# Mutations in a minibinder against a Nilaparvata lugens EF-hand protein

The target was an EF-hand domain-containing protein from Nilaparvata lugens, possibly a single domain of it.

Target sequence: MKSVYGLMLLMIWAGLEITEVVSTGKFDFGVFDVNGDKKLDQSDLDGLRNFATFKAHFTNEAEISAIIDVLNKALSGKTSISSTDWNSATIQHDYEAKISA

Starting binder sequence: SSNSPLRRRARDAFNRMVRILDRAIRVLRDFLRERGKMRLFRRLKRRILRYIRDLQRDIDNARNDFELYRVLVRYVELGARLAKDVIDQALKYL

Co-folded model of the target and the binder:
């Protein structure tokens, strides 16, 4: 009995190691920089809905609308957002405010 | 891209996962050995080792953080299926 519980916990724990990287990376620049050029611009936003990594993090219309609105606001008045100007914590906070409203 | 913070976090998590799965393999071995199911153990061990090898390969081959996220998301799903199958097989001999 205890050895089966131990096996279950270890298998679940192993999976959580990878899940944690995915979860903590939800608002990382690389999720949104689809073409890998280290700039987030309008062309990245226009195609974003169709990518598996985006769909893995933003799964319903409310979540999709919220993150797109946050990114549009962050891009407002700019040609692009550079990876060095990216602030994942700010993006996350703005997103969570929209979801919580 | 070549040594991004995400890639470092992914490799560190991968290494911890491997140590945990090594422990899981040992527990699985002892459980199935006591029940005379060593052919099943060897089959399940091979599946776990294949998962480890394939994930490492795909992490190493990802060319940028976008591709790396795709790999990690896929392997969260594949890992959950593997865990379910291993646990379900062990439960047959509880």
């Amino acid at each position: 009995m205890k050895s089966v519980y131990g096996l279950m916990l270890l298998m679940i724990w192993a999976g959580l190691e990878i899940t944690e990287v995915v979860s903590t990376g939800k608002f990382d620049f690389g999720v949104f920089d689809v073409n890998g050029d280290k700039k987030l611009d309008q062309s990245d936003l226009d195609g974003l809905r169709n990518f598996a990594t985006f769909k893995a993090h933003f799964t319903n219309e409310a979540e999709i609308s919220a993150i797109i609105d946050v990114l549009n606001k962050a891009l407002s008045g700019k040609t692009s957002i550079s990876s060095t100007d990216w602030n994942s914590a700010t993006i996350q906070h703005d997103y969570e405010a929209k979801i919580s409203a | 891209s070549s040594n991004s913070p995400l890639r470092r976090r992914a490799r560190d998590a991968f290494n911890r996962m491997v140590r945990i799965l090594d422990r899981a393999i040992r527990v699985l071995r002892d459980f199935l050995r006591e029940r005379g199911k060593m052919r099943l153990f060897r089959r399940l061990k091979r599946r776990i080792l294949r998962y480890i090898r394939d994930l490492q390969r795909d992490i190493d081959n990802a060319r940028n953080d976008f591709e790396l996220y795709r790999v990690l998301v896929r392997y969260v799903e594949l890992g959950a299926r593997l865990a379910k199958d291993v646990i379900d097989q062990a439960l047959k001999y509880l």

All structures and changes in binding came from computation, not experiment.

Step 1. With p.Leu44Ile and p.Asp85Glu, the binder ranked about level with the starting design, which remained the incumbent. Neither position, in helices 2 and 3 respectively, made steady contact with the target before or after. Both mutations also preserved side-chain character, one hydrophobic and the other acidic.

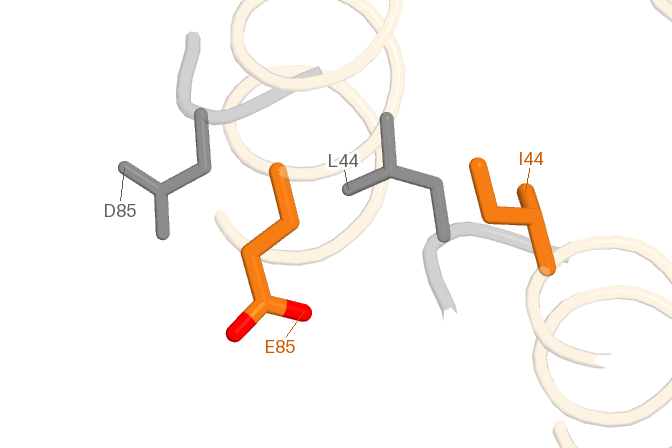
The p.Leu44Ile and p.Asp85Glu sites, with old side chains gray and new ones orange; target residues, blue in other close-ups, are too distant to appear. Throughout, dashed lines are the polar contacts of just the one model drawn; the description keeps to bonds found in a majority of the models.

Step 2. The pair p.Phe14Ile and p.Leu72Ile scored about the same as the incumbent. Binder position 14, in helix 1, only grazed target Ile18 with either side chain. In helix 3, Ile72 kept target Val21 but exchanged Ile18 for Val22, while binder Leu55 also lost Ile18. The hydrophobic packing shifted without apparent benefit.

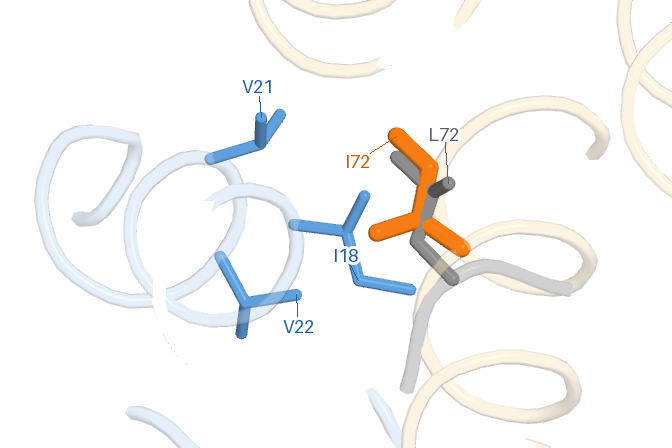
The p.Leu72Ile site with target Ile18, Val21 and Val22.

Step 3. Combining p.Arg9Tyr and p.Ile87Val left the ranking essentially unchanged. Binder position 9, in helix 1, traded a salt bridge with target Asp28 for packing against Ala56, and the smaller Val87 still reached target Met8. Elsewhere, binder Tyr69 gained target Val22 but lost its packing and backbone hydrogen bond with Gly25.

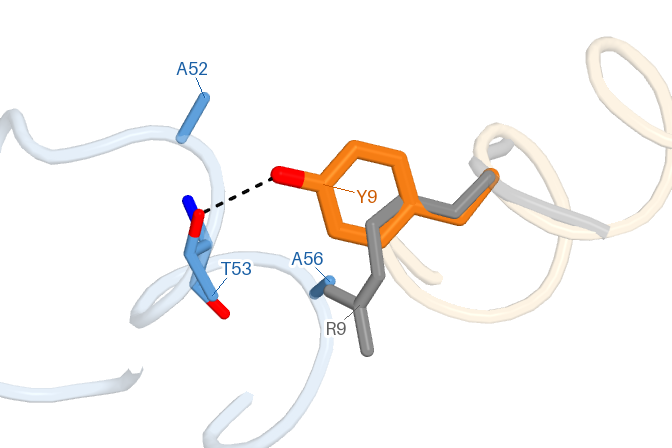
The p.Arg9Tyr site with target Ala52, Thr53 and Ala56, the old binder superimposed on the new pose.

Step 4. A variant carrying p.Ala10Gly and p.Arg16Asn was a comparable predicted binder to the incumbent. In helix 1, position 10 stayed at the fringe of target Val21. The neutral Asn16 replaced a salt bridge to target Glu17 with a hydrogen bond, suggesting that a positive charge was dispensable there. Binder Tyr69 lost its hydrogen bond to target Asp28 and gained contact with His57.

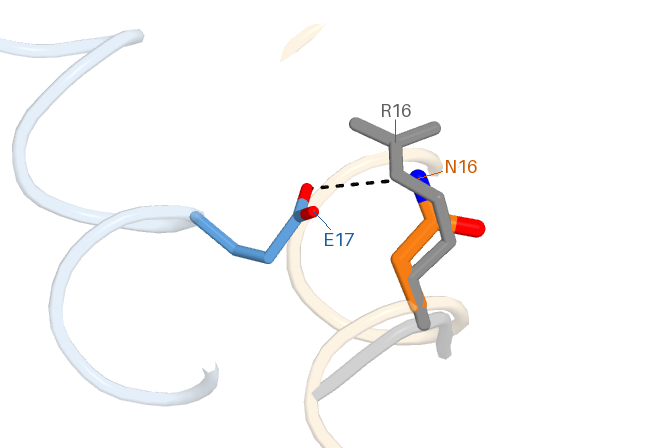
The p.Arg16Asn site with target Glu17.

Step 5. The helix 1 mutations p.Arg9Lys and p.Phe14Asp made little difference to the ranking. Lys9 kept the positive charge but rested against target Val21 instead of pairing with Asp28. Asp14 only skimmed target Ile18, and this marginal contact may explain why a charge could replace an aromatic ring.

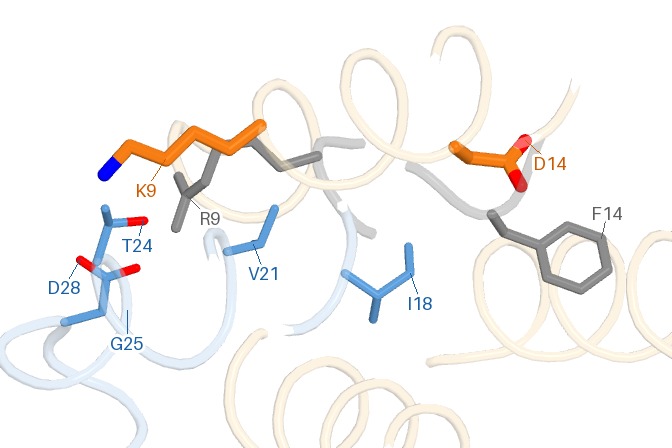
The p.Arg9Lys and p.Phe14Asp sites with target Ile18, Val21, Thr24, Gly25 and Asp28.

Step 6. With p.Ile20Leu and p.Ala83Leu, the design scored on a par with the incumbent. Leu20, in helix 1, retained target Trp13 and Ala14 but lost Leu10 and Glu17. In helix 3, the larger Leu83 kept target Met11 and added Ile12. Losses at one site may have offset gains at the other.

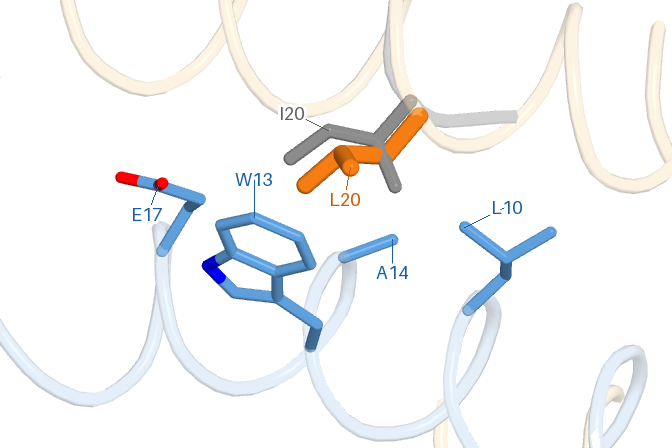
The p.Ile20Leu site with target Leu10, Trp13, Ala14 and Glu17.

Step 7. Introducing p.Arg16Glu and p.Leu91Gly produced no clear change in rank. Binder Glu16 still lay against target Glu17, although the charge reversal removed the salt bridge. Gly91, late in helix 3, gave up most of the leucine's contact with target Val4. Neither original interaction appeared essential, though a new hydrogen bond from binder Arg9 to target Thr24 may have compensated.

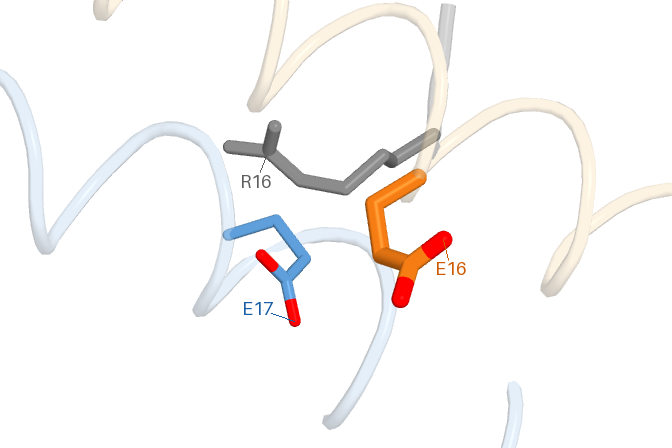
The p.Arg16Glu site with target Glu17.

Step 8. The design bearing p.Leu21Tyr and p.Asn64Thr ranked alongside the incumbent. Tyr21, in helix 1, met the same target residues as leucine, Met11 and Ala14, so the site apparently had room for a ring. Binder Ile48 and Leu82 also came against Met11, while the loop residue at position 64 lost its faint contact with target Gly36.

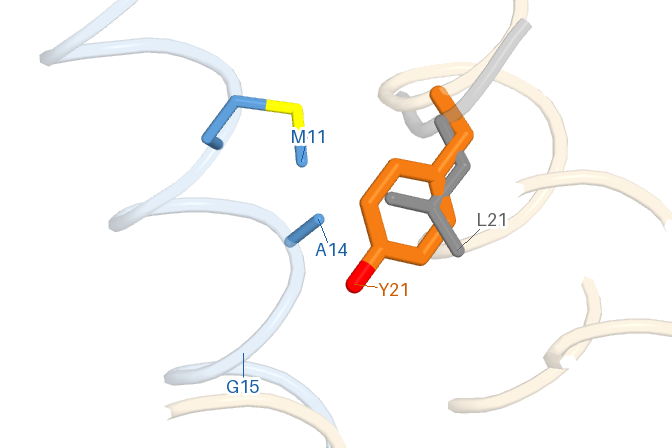
The p.Leu21Tyr site with target Met11, Ala14 and Gly15.

Step 9. Together, p.Phe66Tyr and p.Val86Phe gave neither a better nor a poorer predicted binder. Early in helix 3, the ring at position 66, now bearing a hydroxyl, moved from target loop residues Val34 and Phe51 to helical Thr53 and Ala56. Binder Phe86 stayed on target Met11, its added bulk finding no new partner.

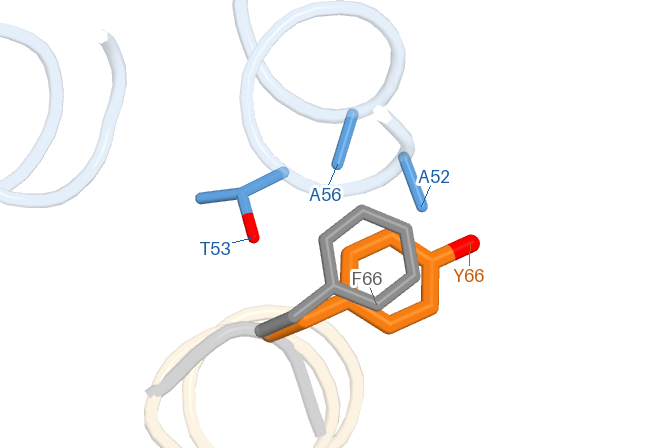
The p.Phe66Tyr site with target Ala52, Thr53 and Ala56, the old binder superimposed on the new pose.

Step 10. After p.Met17Leu and p.Arg23Leu, the binder scored much as before. Both helix 1 positions kept their target partners: Ala14 and Ile18 for position 17, and Leu10 for position 23. Arg23 had probably contributed through the hydrocarbon part of its side chain, a role leucine could also fill.

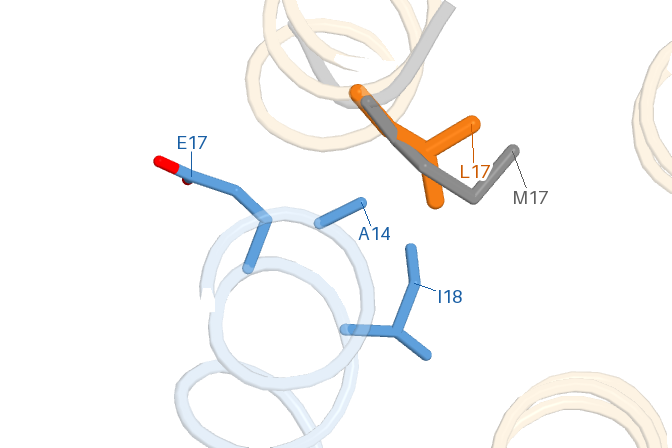
The p.Met17Leu site with target Ala14, Glu17 and Ile18.

Step 11. The combination of p.Ser2Gly and p.Ala90Leu roughly tied with the incumbent, still the starting design. Position 2, in the binder's N-terminal loop, had no lasting target contact in either form. In helix 3, Leu90 packed against target Leu7, which alanine had scarcely reached. However, binder Val86 lost target Met11 and binder Leu91 lost target Val4, possibly cancelling the gain.

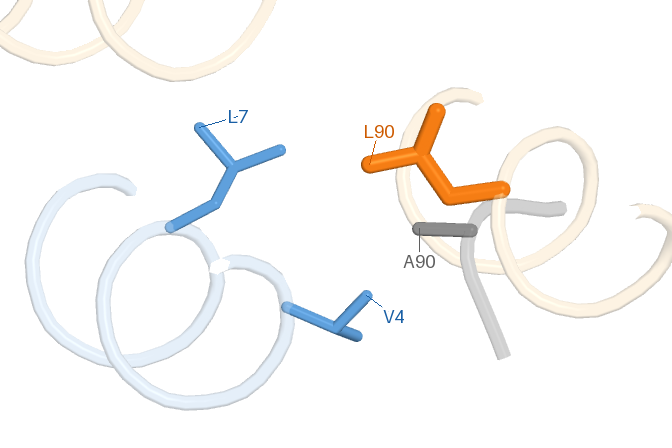
The p.Ala90Leu site with target Val4 and Leu7.

Step 12. With p.Val73Phe and p.Val76Met in helix 3, the rank held about steady. Phe73 kept target Ala56 but lost Val22, whereas Met76 kept target Thr19 and moved from Ile18 to Val22. The larger hydrophobic side chains thus redistributed contacts without covering more of this patch.

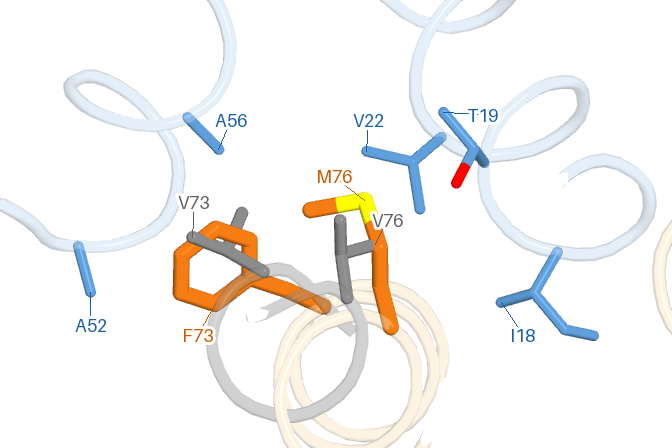
The p.Val73Phe and p.Val76Met sites with target Ile18, Thr19, Val22, Ala52 and Ala56.

Step 13. The mutations p.Val76Ile and p.Leu94Asp yielded a better predicted binder, and both were carried forward in the new incumbent. Isoleucine retains valine's branching and adds a carbon, and binder Ile76 reached target Val22 while holding Thr19 and, unlike methionine, Ile18. At the binder's C terminus, Asp94 kept target Val4 but lost Met1. Binder Leu72 also gained target Val22, with further new contacts from binder Val27 to target Leu10 and binder Arg9 to target Thr24. Fuller packing around Val22 was a plausible cause, but neither mutation was tested alone.

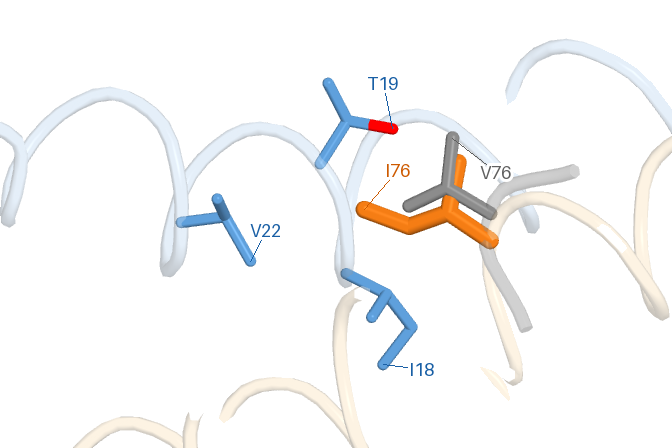
The p.Val76Ile site with target Ile18, Thr19 and Val22.

Step 14. A variant with p.Leu6Ile and p.Leu72Pro scored far below the incumbent and was dropped. Ile6, in helix 1, only brushed the target, as leucine had. Binder Leu72 had covered target Ile18, Val21 and Val22, but proline kept only Val21. Nearby, binder Phe66 lost target Thr53, and binder Tyr69 lost target Gly30 and its hydrogen bond to Asp28. Proline cannot donate a helical backbone hydrogen bond, so distortion of helix 3 was a likely, though unisolated, cause.

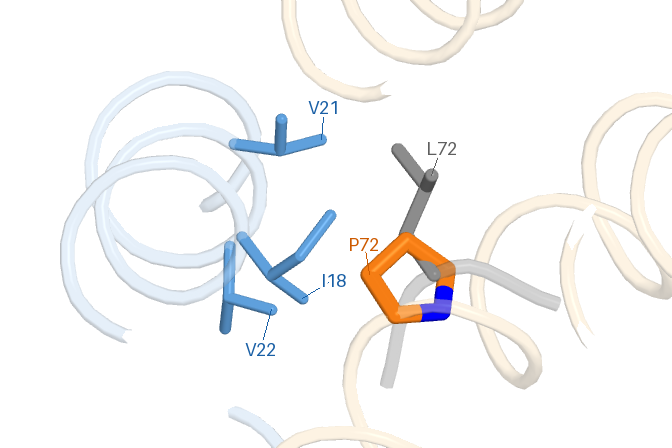
The p.Leu72Pro site with target Ile18, Val21 and Val22.

Step 15. With p.Arg7Tyr and p.Val73Trp, the design ranked higher and became the incumbent, retaining both mutations. Position 7, in helix 1, made no persistent target contact either way. Binder Trp73 kept target Val22 and Ala56 and added packing and a hydrogen bond with His57, while binder Tyr69 exchanged target Thr53 for His57. Tryptophan offers a broad ring and an NH donor, which the phenylalanine of step 12 lacked. That may explain the gain, although a contribution from Tyr7 could not be excluded.

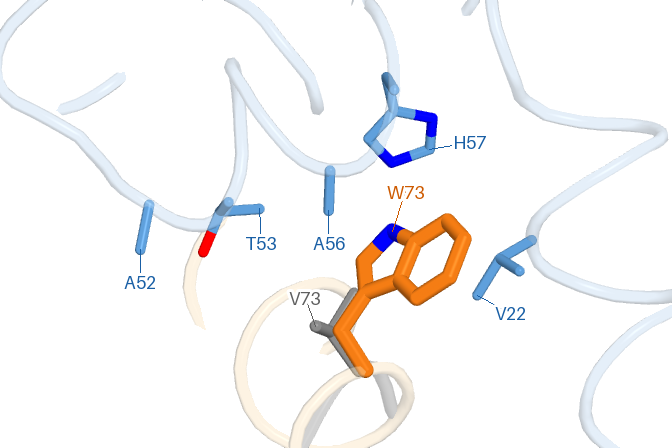
The p.Val73Trp site with target Val22, Ala52, Thr53, Ala56 and His57.

Step 16. The helix 3 pair p.Tyr69Ile and p.Arg70Ser made a far poorer predicted binder, and the incumbent stood. Ile69 preserved some packing but, lacking the ring and hydroxyl, lost contact with target Asp28 and Gly30, along with the hydrogen bonds to Asp28 and the Gly25 backbone. Binder Trp73 also lost its hydrogen bond to target His57. Position 70 was peripheral before and after, which pointed to the tyrosine without proving it responsible. Since steps 3 and 4 had each broken one of Tyr69's hydrogen bonds without clear cost, the combined losses probably mattered.

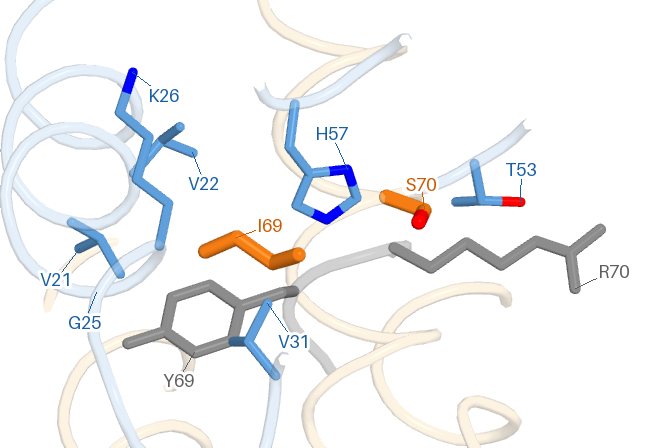
The p.Tyr69Ile and p.Arg70Ser sites with target Val22, Gly25, Lys26, Val31, Thr53 and His57.

The best design was that of step 15, which carried p.Arg7Tyr, p.Val73Trp, p.Val76Ile and p.Leu94Asp. It ranked far higher than the starting design, and its interface was predicted with confidence.

Final binder sequence: SSNSPLYRRARDAFNRMVRILDRAIRVLRDFLRERGKMRLFRRLKRRILRYIRDLQRDIDNARNDFELYRVLWRYIELGARLAKDVIDQALKYD

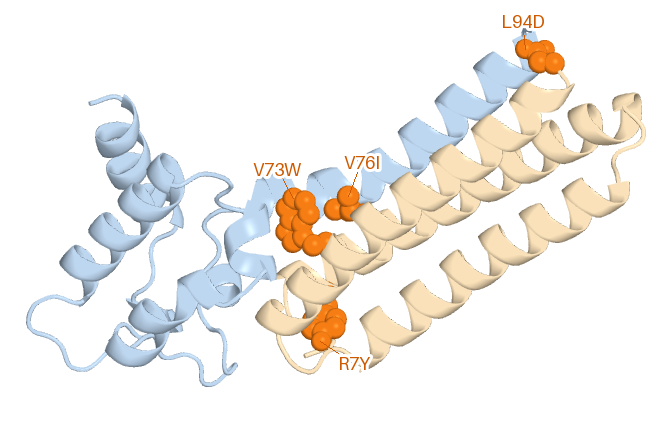
The final complex, with the target pale blue, the binder pale orange and side chains that differ from the start as orange spheres.

Overall, the predictions favored hydrophobic coverage of the target's helical surface from Val4 to Val22, supplied by binder Met17, Ile20, Leu21, Ala24, Val27, Leu28 and Phe31 in helix 1 and Ala83, Val86, Ile87 and Leu91 in helix 3. The replacements tried among these were tolerated without gain, as was losing the salt bridge from binder Arg9 or Arg16.

Every clear change in rank involved a mutation within binder positions 69 to 76. There the predictions favored a tyrosine at 69 to hydrogen-bond with target Gly25 and Asp28, leucine or isoleucine at 72 against target Val21 and Val22, tryptophan at 73 to engage target His57, and isoleucine at 76 to span target Ile18, Thr19 and Val22. Because mutations came in pairs, these preferences remained inferences. The predictions argued against proline within helix 3 and against exchanging Tyr69 and Arg70 for smaller residues, and they gave no reward to bulk that merely traded one contact for another.